# Reading a nanobody interface with FliT, mutation by mutation

The target is FliT, a flagellar protein from Pantoea. The binding site is largely helical, with Trp9, Ile38 and Val45 offering hydrophobic surface among polar residues such as Gln12, Gln16, Gln41 and Glu49.

Target sequence: MKFNELLGWYEQLLSQSNTMIVQAKNGQWEALIESEMIYLQSVEVISSEQANNGYRSSSRKEIRSLLNKVLANEDELKNLLSSRMDEIRSQPYVAMQ

Starting nanobody: QVQLQESGGGLVQPGGSLRLSCAASGTIVRNTILGWYRQAPGKERELVASIHGDDYTQYAESVEGRFTISRDNVKNTLYLQMNSLKPEDTAMYYCRDLVTKSWGQGTQVTVSS

Co-folded model of the target and the binder:
Amino acid sequence: MKFNELLGWYEQLLSQSNTMIVQAKNGQWEALIESEMIYLQSVEVISSEQANNGYRSSSRKEIRSLLNKVLANEDELKNLLSSRMDEIRSQPYVAMQ
Amino acid sequence: QVQLQESGGGLVQPGGSLRLSCAASGTIVRNTILGWYRQAPGKERELVASIHGDDYTQYAESVEGRFTISRDNVKNTLYLQMNSLKPEDTAMYYCRDLVTKSWGQGTQVTVSS
Repeated sequence: MKFNELLGWYEQLLSQSNTMIVQAKNGQWEALIESEMIYLQSVEVISSEQANNGYRSSSRKEIRSLLNKVLANEDELKNLLSSRMDEIRSQPYVAMQ
Repeated sequence: QVQLQESGGGLVQPGGSLRLSCAASGTIVRNTILGWYRQAPGKERELVASIHGDDYTQYAESVEGRFTISRDNVKNTLYLQMNSLKPEDTAMYYCRDLVTKSWGQGTQVTVSS
């Protein structure tokens, strides 16, 4: 995979993670599950297609910046999911299960 | 198992158009990441275009604006519309499921006057 292609894949990964944040904030949990499936497929493809010599040293900064944003979104998503699970546990119906 | 069968290759003059098809079985084209690759004689196989389940597409710089990747979820088929073809586009074209790493057998495209 050439560097420009790899950069585009990381940009799409960020776009997918932004979509998941919106879905979580809007309570669109079924849509979120589908979005996560597509996201994980993108991660798998990037991991398996990445060429060792696809980067120049100056272009590593761009990948690192995108990864930092994706990781921040993953952390936010974890917090949103944790808050949702706490909300479910406090409902009388779920407590009886 | 995934099976991919390309068709639509052939001989065409510079400036012409071709539409490649890839019929898929054992996978659902909406549920995976699909790509078209090409290999010219003496060159490495290269990604030409890809499409994700969320319809995100990516193109090699050499084909952007001339080629369009698409899929038909009812026919379970991937397409590559190739316009403004150049002699440099001469290659064997392969369909690939990037998630399962499965390849088709290829279809030859030859652009020559």

All structures and binding effects here are model predictions, and experiments might show something different. Residues are numbered sequentially along each chain, without an antibody numbering scheme.

Mutations are always in the nanobody. Each variant is built from and compared with the reference, the best design so far.

## Asp54Val, Tyr56Thr and Arg96Asn

Do these mutations compromise binding?

Result: Yes, predicted binding is weaker, and no reliable pose emerges. In the reference, Asp54 hydrogen-bonds to target Gln12 and Gln16, Tyr56 to the backbone of target Gly8, and Arg96 forms a salt bridge with target Glu49. Any of these losses could matter.

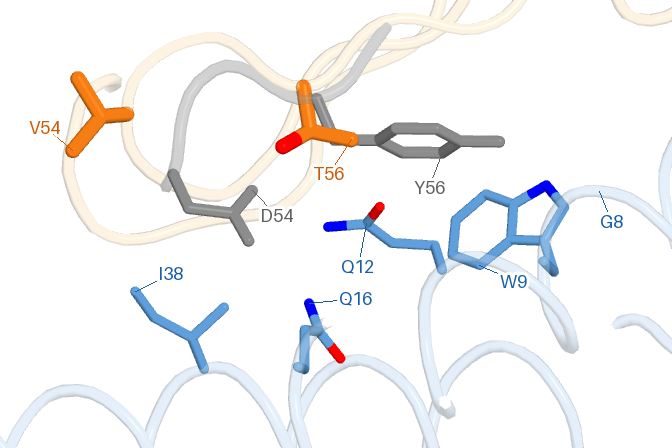
Asp54Val and Tyr56Thr laid onto the earlier pose near target Gly8, Gln12 and Gln16, with old side chains gray, new ones orange and target residues blue. These views use one predicted model apiece and draw its polar contacts as dashes; a bond that most other predictions lack is treated as absent in the text.

## Thr32Ser, Asp54Ala and Arg96Thr

Does this variant at least match the reference?

Result: No, it is predicted to fall short, and its placement is uncertain. Thr32 only grazes target Gln41, so suspicion falls on removing the charged Asp54 and Arg96, though neither change is isolated.

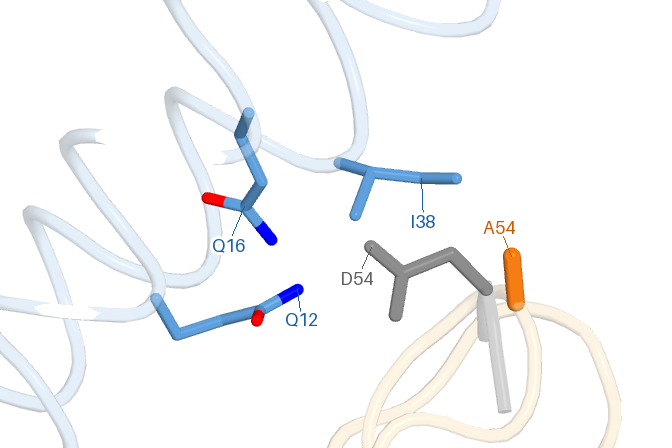
Asp54Ala laid onto the earlier pose near target Gln12, Gln16 and Ile38.

## His52Asn

Would this mutation raise or lower binding?

Result: It is expected to raise it greatly, and becomes the reference. In CDR2, His52 rests against target Trp9, whereas Asn52 meets target Ile38. Binder Ser50 now reaches Trp9, and binder Tyr56 reaches target Ser15. The smaller side chain may let the loop settle better, even though binder Asp54 loses its hydrogen bonds and binder Ile33 leaves target Val45.

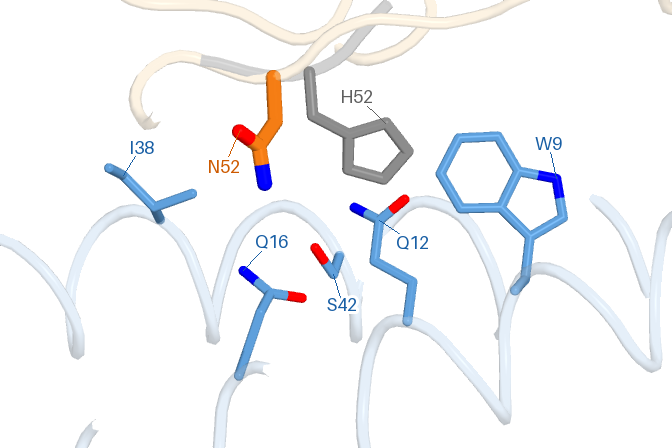
His52Asn with target Trp9, Gln12 and Ile38.

## Gly53Ser, Asp54Glu and Tyr56Arg

Does binding suffer with these CDR2 mutations?

Result: Yes, modelled binding weakens, and the pose changes. Ser53 hydrogen-bonds to target Gln12 and Ser15, while position 54 moves from target Ile38 to Ser15. Arg56 trades tyrosine's packing on Gln12 and Ser15 for target Leu7 and a salt bridge with target Glu11. The new polar contacts apparently cannot repay the old fit.

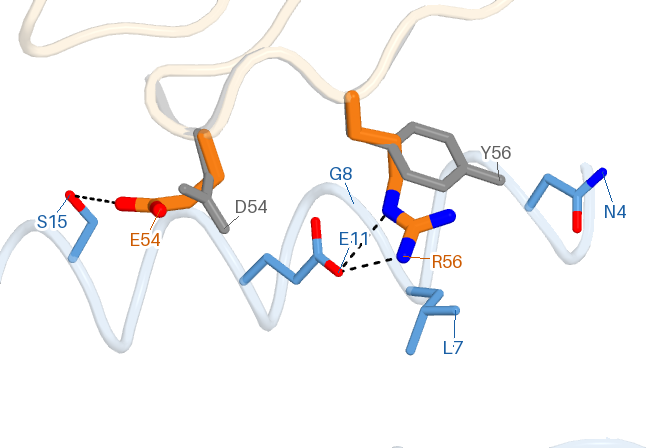
Tyr56Arg and Asp54Glu near target Leu7, Glu11 and Ser15, with the old binder laid onto the new pose.

## Thr100Ser

Is this variant at least as good as the reference?

Result: Yes, it is predicted to roughly match it, and the reference stays. Neither residue at this CDR3 position keeps steady contact with FliT, so the missing methyl group probably matters little.

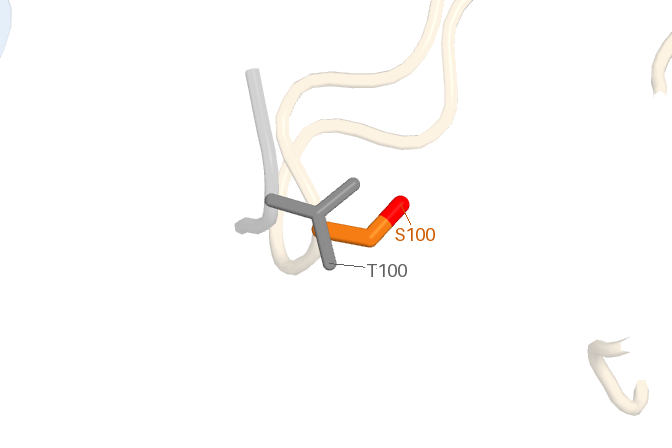
Thr100Ser, with no target residue close enough to draw.

## Ile33Phe

Should binding rise or fall with this CDR1 mutation?

Result: It should rise, by the prediction, and Phe33 joins the reference. Like isoleucine, it touches target Trp9 and Ser42, but it also reaches Val45, and a backbone hydrogen bond replaces the packing on Gln41. The broad ring plausibly covers this hydrophobic patch better. Nearby, binder Ser50 gains a hydrogen bond to Trp9, and binder Asn52 exchanges target Ile38 for a bond to Gln12.

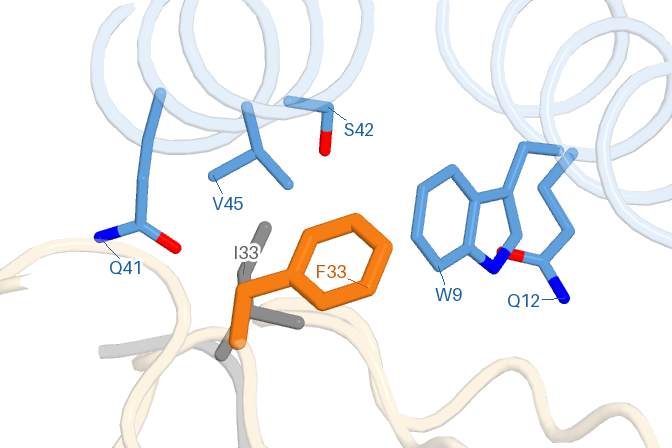
Ile33Phe with target Trp9, Gln41, Ser42 and Val45.

## Tyr56Leu

Does this mutation compromise binding?

Result: No, predicted binding is essentially intact, and the reference keeps Tyr56. Tyrosine spans target Gln12, Ser15 and Gln16, while leucine touches only Gln12. The ring's extra reach seems dispensable.

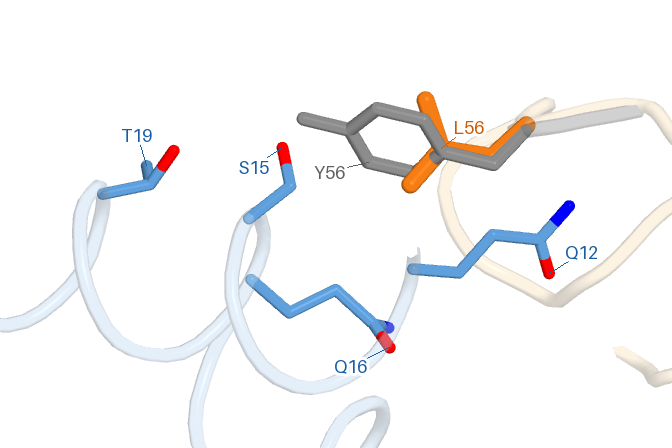
Tyr56Leu with target Gln12, Ser15 and Gln16.

## Arg96Lys

Does this variant measure up to the reference?

Result: No, computed binding is weaker. Both residues form a salt bridge with target Glu49, and binder Gln58 shifts a hydrogen bond from the target's Gly8 backbone to Asn4. Arginine's broader charged group may hold the glutamate better, but the contacts do not settle it.

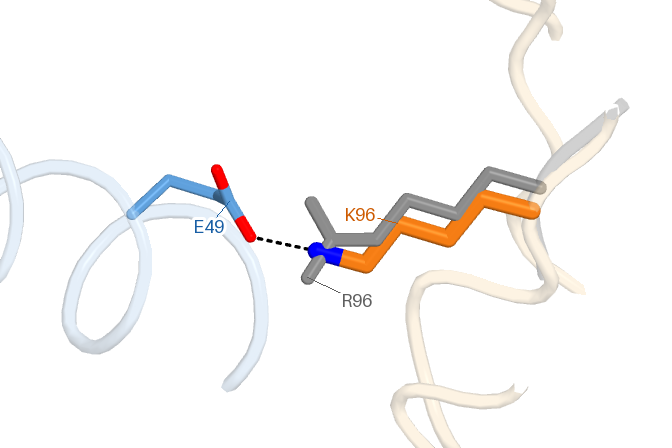
Arg96Lys with target Glu49.

## Asp54Leu

Which way would this mutation move binding?

Result: Down, according to the prediction. In the current reference, Asp54 lies against target Gln16 and Ile38 and hydrogen-bonds to Gln16. Leucine keeps the packing but cannot make that bond. Binder Phe33 and Asn52 also lose their bonds to target Gln41 and Gln12, suggesting a wider disturbance.

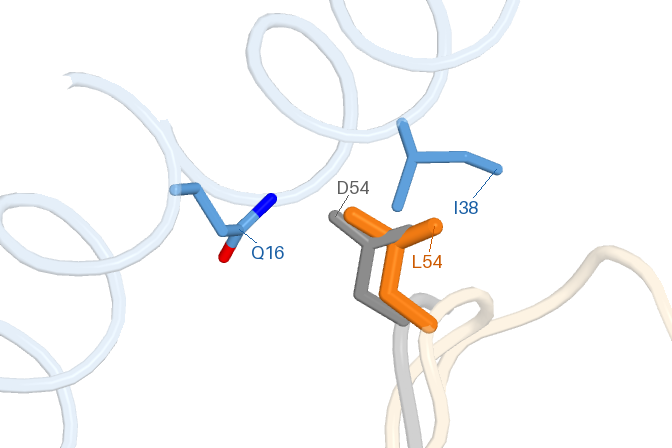
Asp54Leu with target Gln16 and Ile38.

## Asp54Ser

Does this substitution harm binding?

Result: No, modelled binding is about the same, and Asp54 stays. Serine gives up target Ile38 but retains the hydrogen bond to target Gln16. Set beside leucine, this suggests that the bond now matters more than charge or bulk.

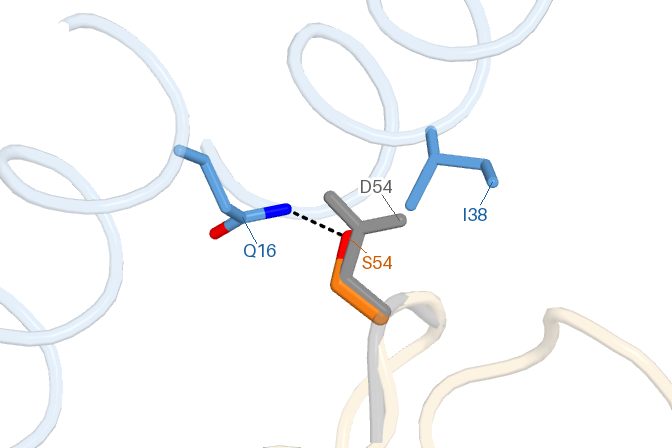
Asp54Ser with target Gln16 and Ile38.

## Ser50Phe, Tyr56Leu and Arg96Lys

Does this combination hold level with the reference?

Result: No, it is predicted to fall far short, with no dependable pose. Alone, Tyr56Leu is neutral and Arg96Lys costs less than this. Ser50Phe is therefore a suspect, since it replaces a small hydrogen-bonding partner of target Trp9 with a bulky ring, but it is never tested alone.

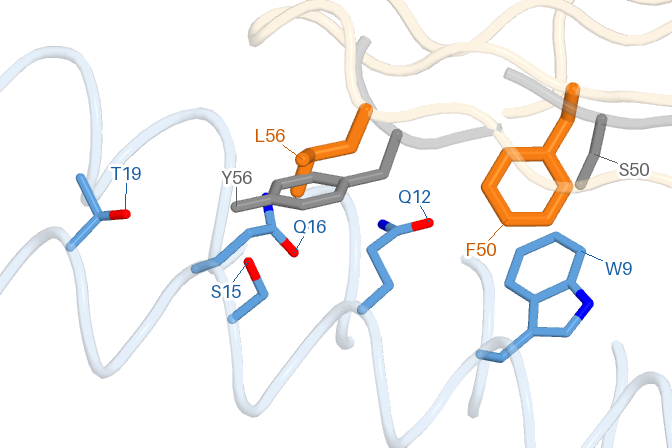
Tyr56Leu and Ser50Phe with target Trp9, Gln12 and Gln16.

## Ile28Thr, Gln58Leu and Leu98Phe

Would these mutations raise or lower binding?

Result: They are expected to raise it, and all three are carried forward. Gln58 hydrogen-bonds to the backbone of target Glu5 and Gly8, whereas Leu58 simply packs there and adds Trp9. Phe98 keeps leucine's contacts with target Trp9, Val45 and Glu49, and position 28 has no lasting contact either way.

Better hydrophobic cover of Trp9 may explain the gain, though no single mutation can take credit. It comes despite binder Leu47 leaving Trp9 and binder Glu46 losing its salt bridge with target Lys2.

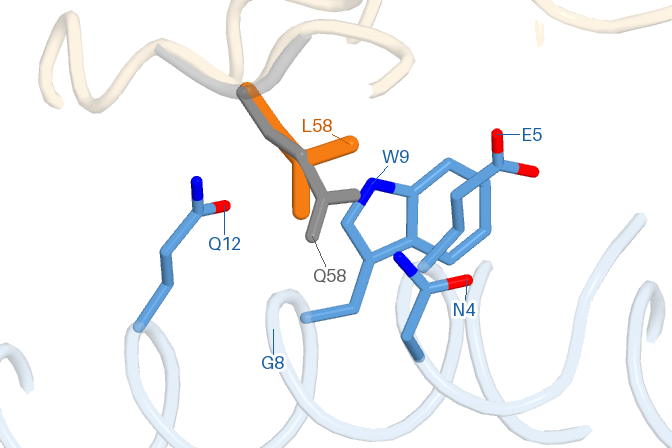
Gln58Leu with target Glu5, Gly8 and Trp9.

## Thr32Leu, Phe33Leu and Phe98Tyr

Is binding compromised by this set?

Result: Yes, predicted binding drops sharply, and the pose is unresolved. Thr32 is peripheral, but both phenylalanines lie against target Trp9 and Val45. Removing one ring and adding a hydroxyl to the other may spoil that fit.

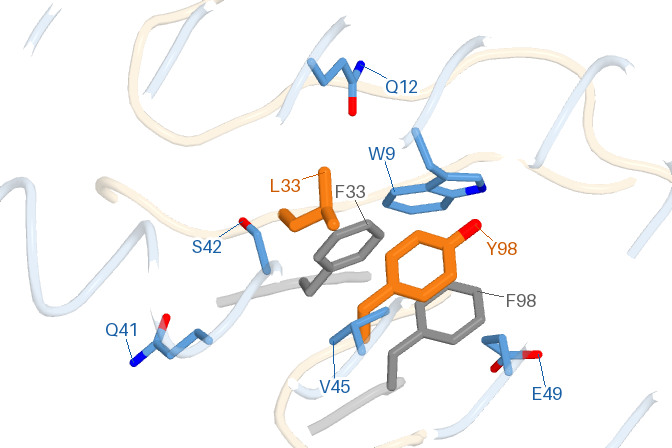
Phe33Leu and Phe98Tyr with target Trp9, Val45 and Glu49.

## Asn31Phe, Ser50Tyr and Leu58Thr

Can this variant equal the reference?

Result: No, computed binding is much weaker, without a credible pose. Rings replace Asn31, beside target Ile38 and Gln41, and Ser50, beside target Trp9. Threonine also offers less hydrophobic surface than Leu58. Crowding and lost packing are both plausible.

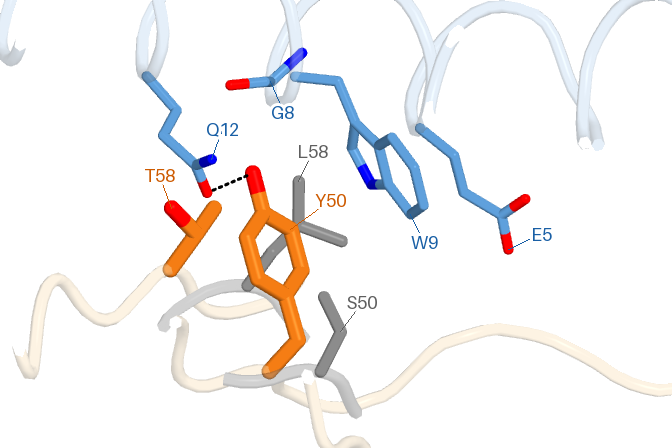
Ser50Tyr and Leu58Thr with target Glu5, Gly8 and Trp9.

## Asn31Val, Asp54Asn and Lys101Asn

Should binding go up or down with these mutations?

Result: Down, the prediction says. Val31 keeps the backbone bond to target Gln41 but leaves Ile38. Asn54, though polar, loses the hydrogen bond to target Gln16, and Asn101 loses lysine's bond to target Ser48. A new salt bridge from binder Arg30 to target Glu34 apparently does not compensate.

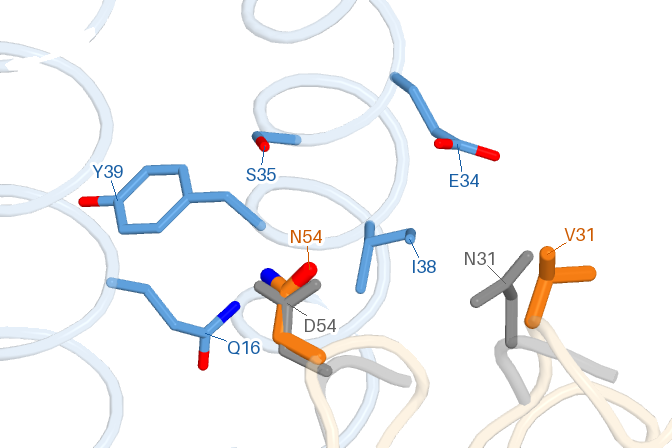
Asp54Asn and Asn31Val with target Gln16, Glu34 and Ile38.

## Gly53Ile, Asp54Leu and Arg96Tyr

Do these mutations weaken binding?

Result: Yes, predicted binding is far weaker, and no trustworthy pose appears. Asp54Leu is already unfavorable alone in an earlier reference. Here the charge facing target Glu49 also goes, and a branched side chain replaces Gly53 near target Ile38 and Gln41. Their shares cannot be separated.

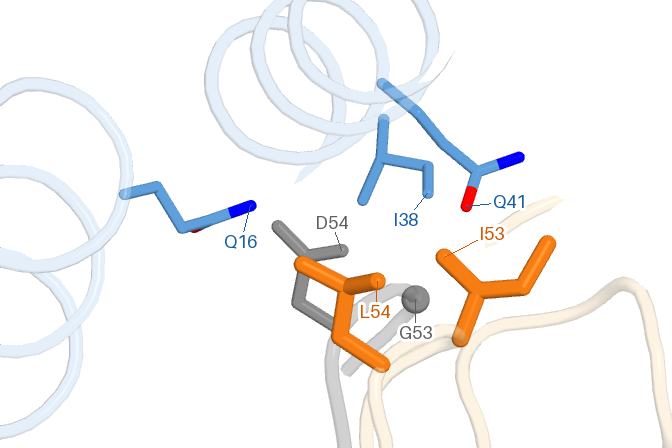
Asp54Leu and Gly53Ile with target Gln16, Ile38 and Gln41.

## Gly53Phe

Does this variant keep up with the reference?

Result: No, modelled binding falls far below it. Glycine only brushes target Ile38 and Gln41, while phenylalanine presses against both, plus Ser42 and Val45. However, binder Asn31 leaves Ile38, and both it and binder Phe33 lose their backbone bonds to Gln41. The ring probably wedges CDR1 away from the helix.

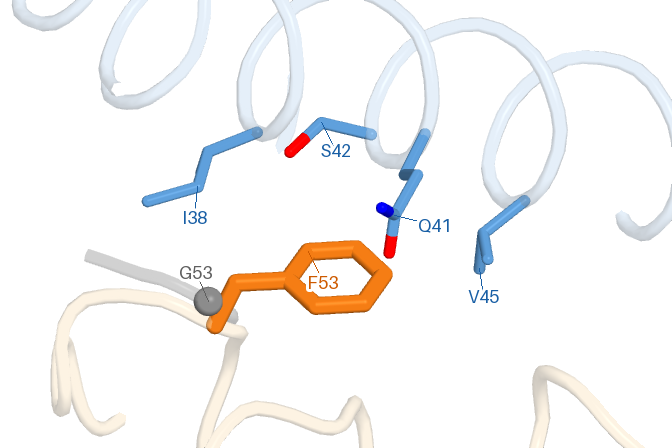
Gly53Phe with target Ile38, Gln41, Ser42 and Val45.

## Asn31Leu, Tyr56Ser and Lys101Arg

Would this combination raise or lower binding?

Result: It is expected to lower it greatly, and the pose is uncertain. The mutations alter Asn31 at target Ile38 and Gln41, Tyr56 along target Gln12 to Gln16, and Lys101 at target Ser48. Serine may be too small where leucine suffices, but the cause is unresolved.

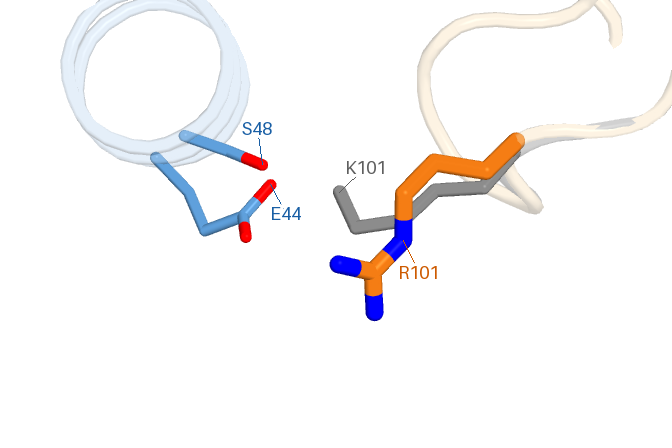
Lys101Arg laid onto the earlier pose near target Glu44 and Ser48.

## What FliT wants from a binder

The best design carries Ile28Thr, Ile33Phe, His52Asn, Gln58Leu and Leu98Phe. It has a confidently modelled interface and is predicted to bind far better than the starting nanobody.

Final sequence: QVQLQESGGGLVQPGGSLRLSCAASGTTVRNTFLGWYRQAPGKERELVASINGDDYTLYAESVEGRFTISRDNVKNTLYLQMNSLKPEDTAMYYCRDFVTKSWGQGTQVTVSS

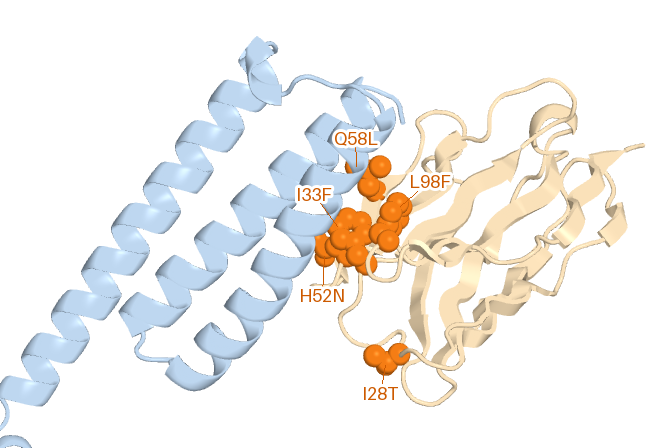
The final complex, with the target pale blue, the binder pale orange and side chains that differ from the start as orange spheres.

The predictions favor hydrophobic cover for target Trp9 and its neighbors, supplied by binder Phe33, Leu58 and Phe98. Only Phe33 has its benefit shown alone.

Around that patch, they favor compact polar binder residues: Ser50 at target Trp9, Asn52 at target Gln12 and Gln16, and aspartate or serine at 54, bonded to Gln16. Binder position 96 prefers arginine to lysine opposite target Glu49, while 56 accepts tyrosine or leucine.

The predictions argue against bulk at binder position 53, leucine at 54 and, less certainly, aromatic rings at 50. Added contacts are a poor trade when they cost the CDR1 backbone its hold on target Gln41.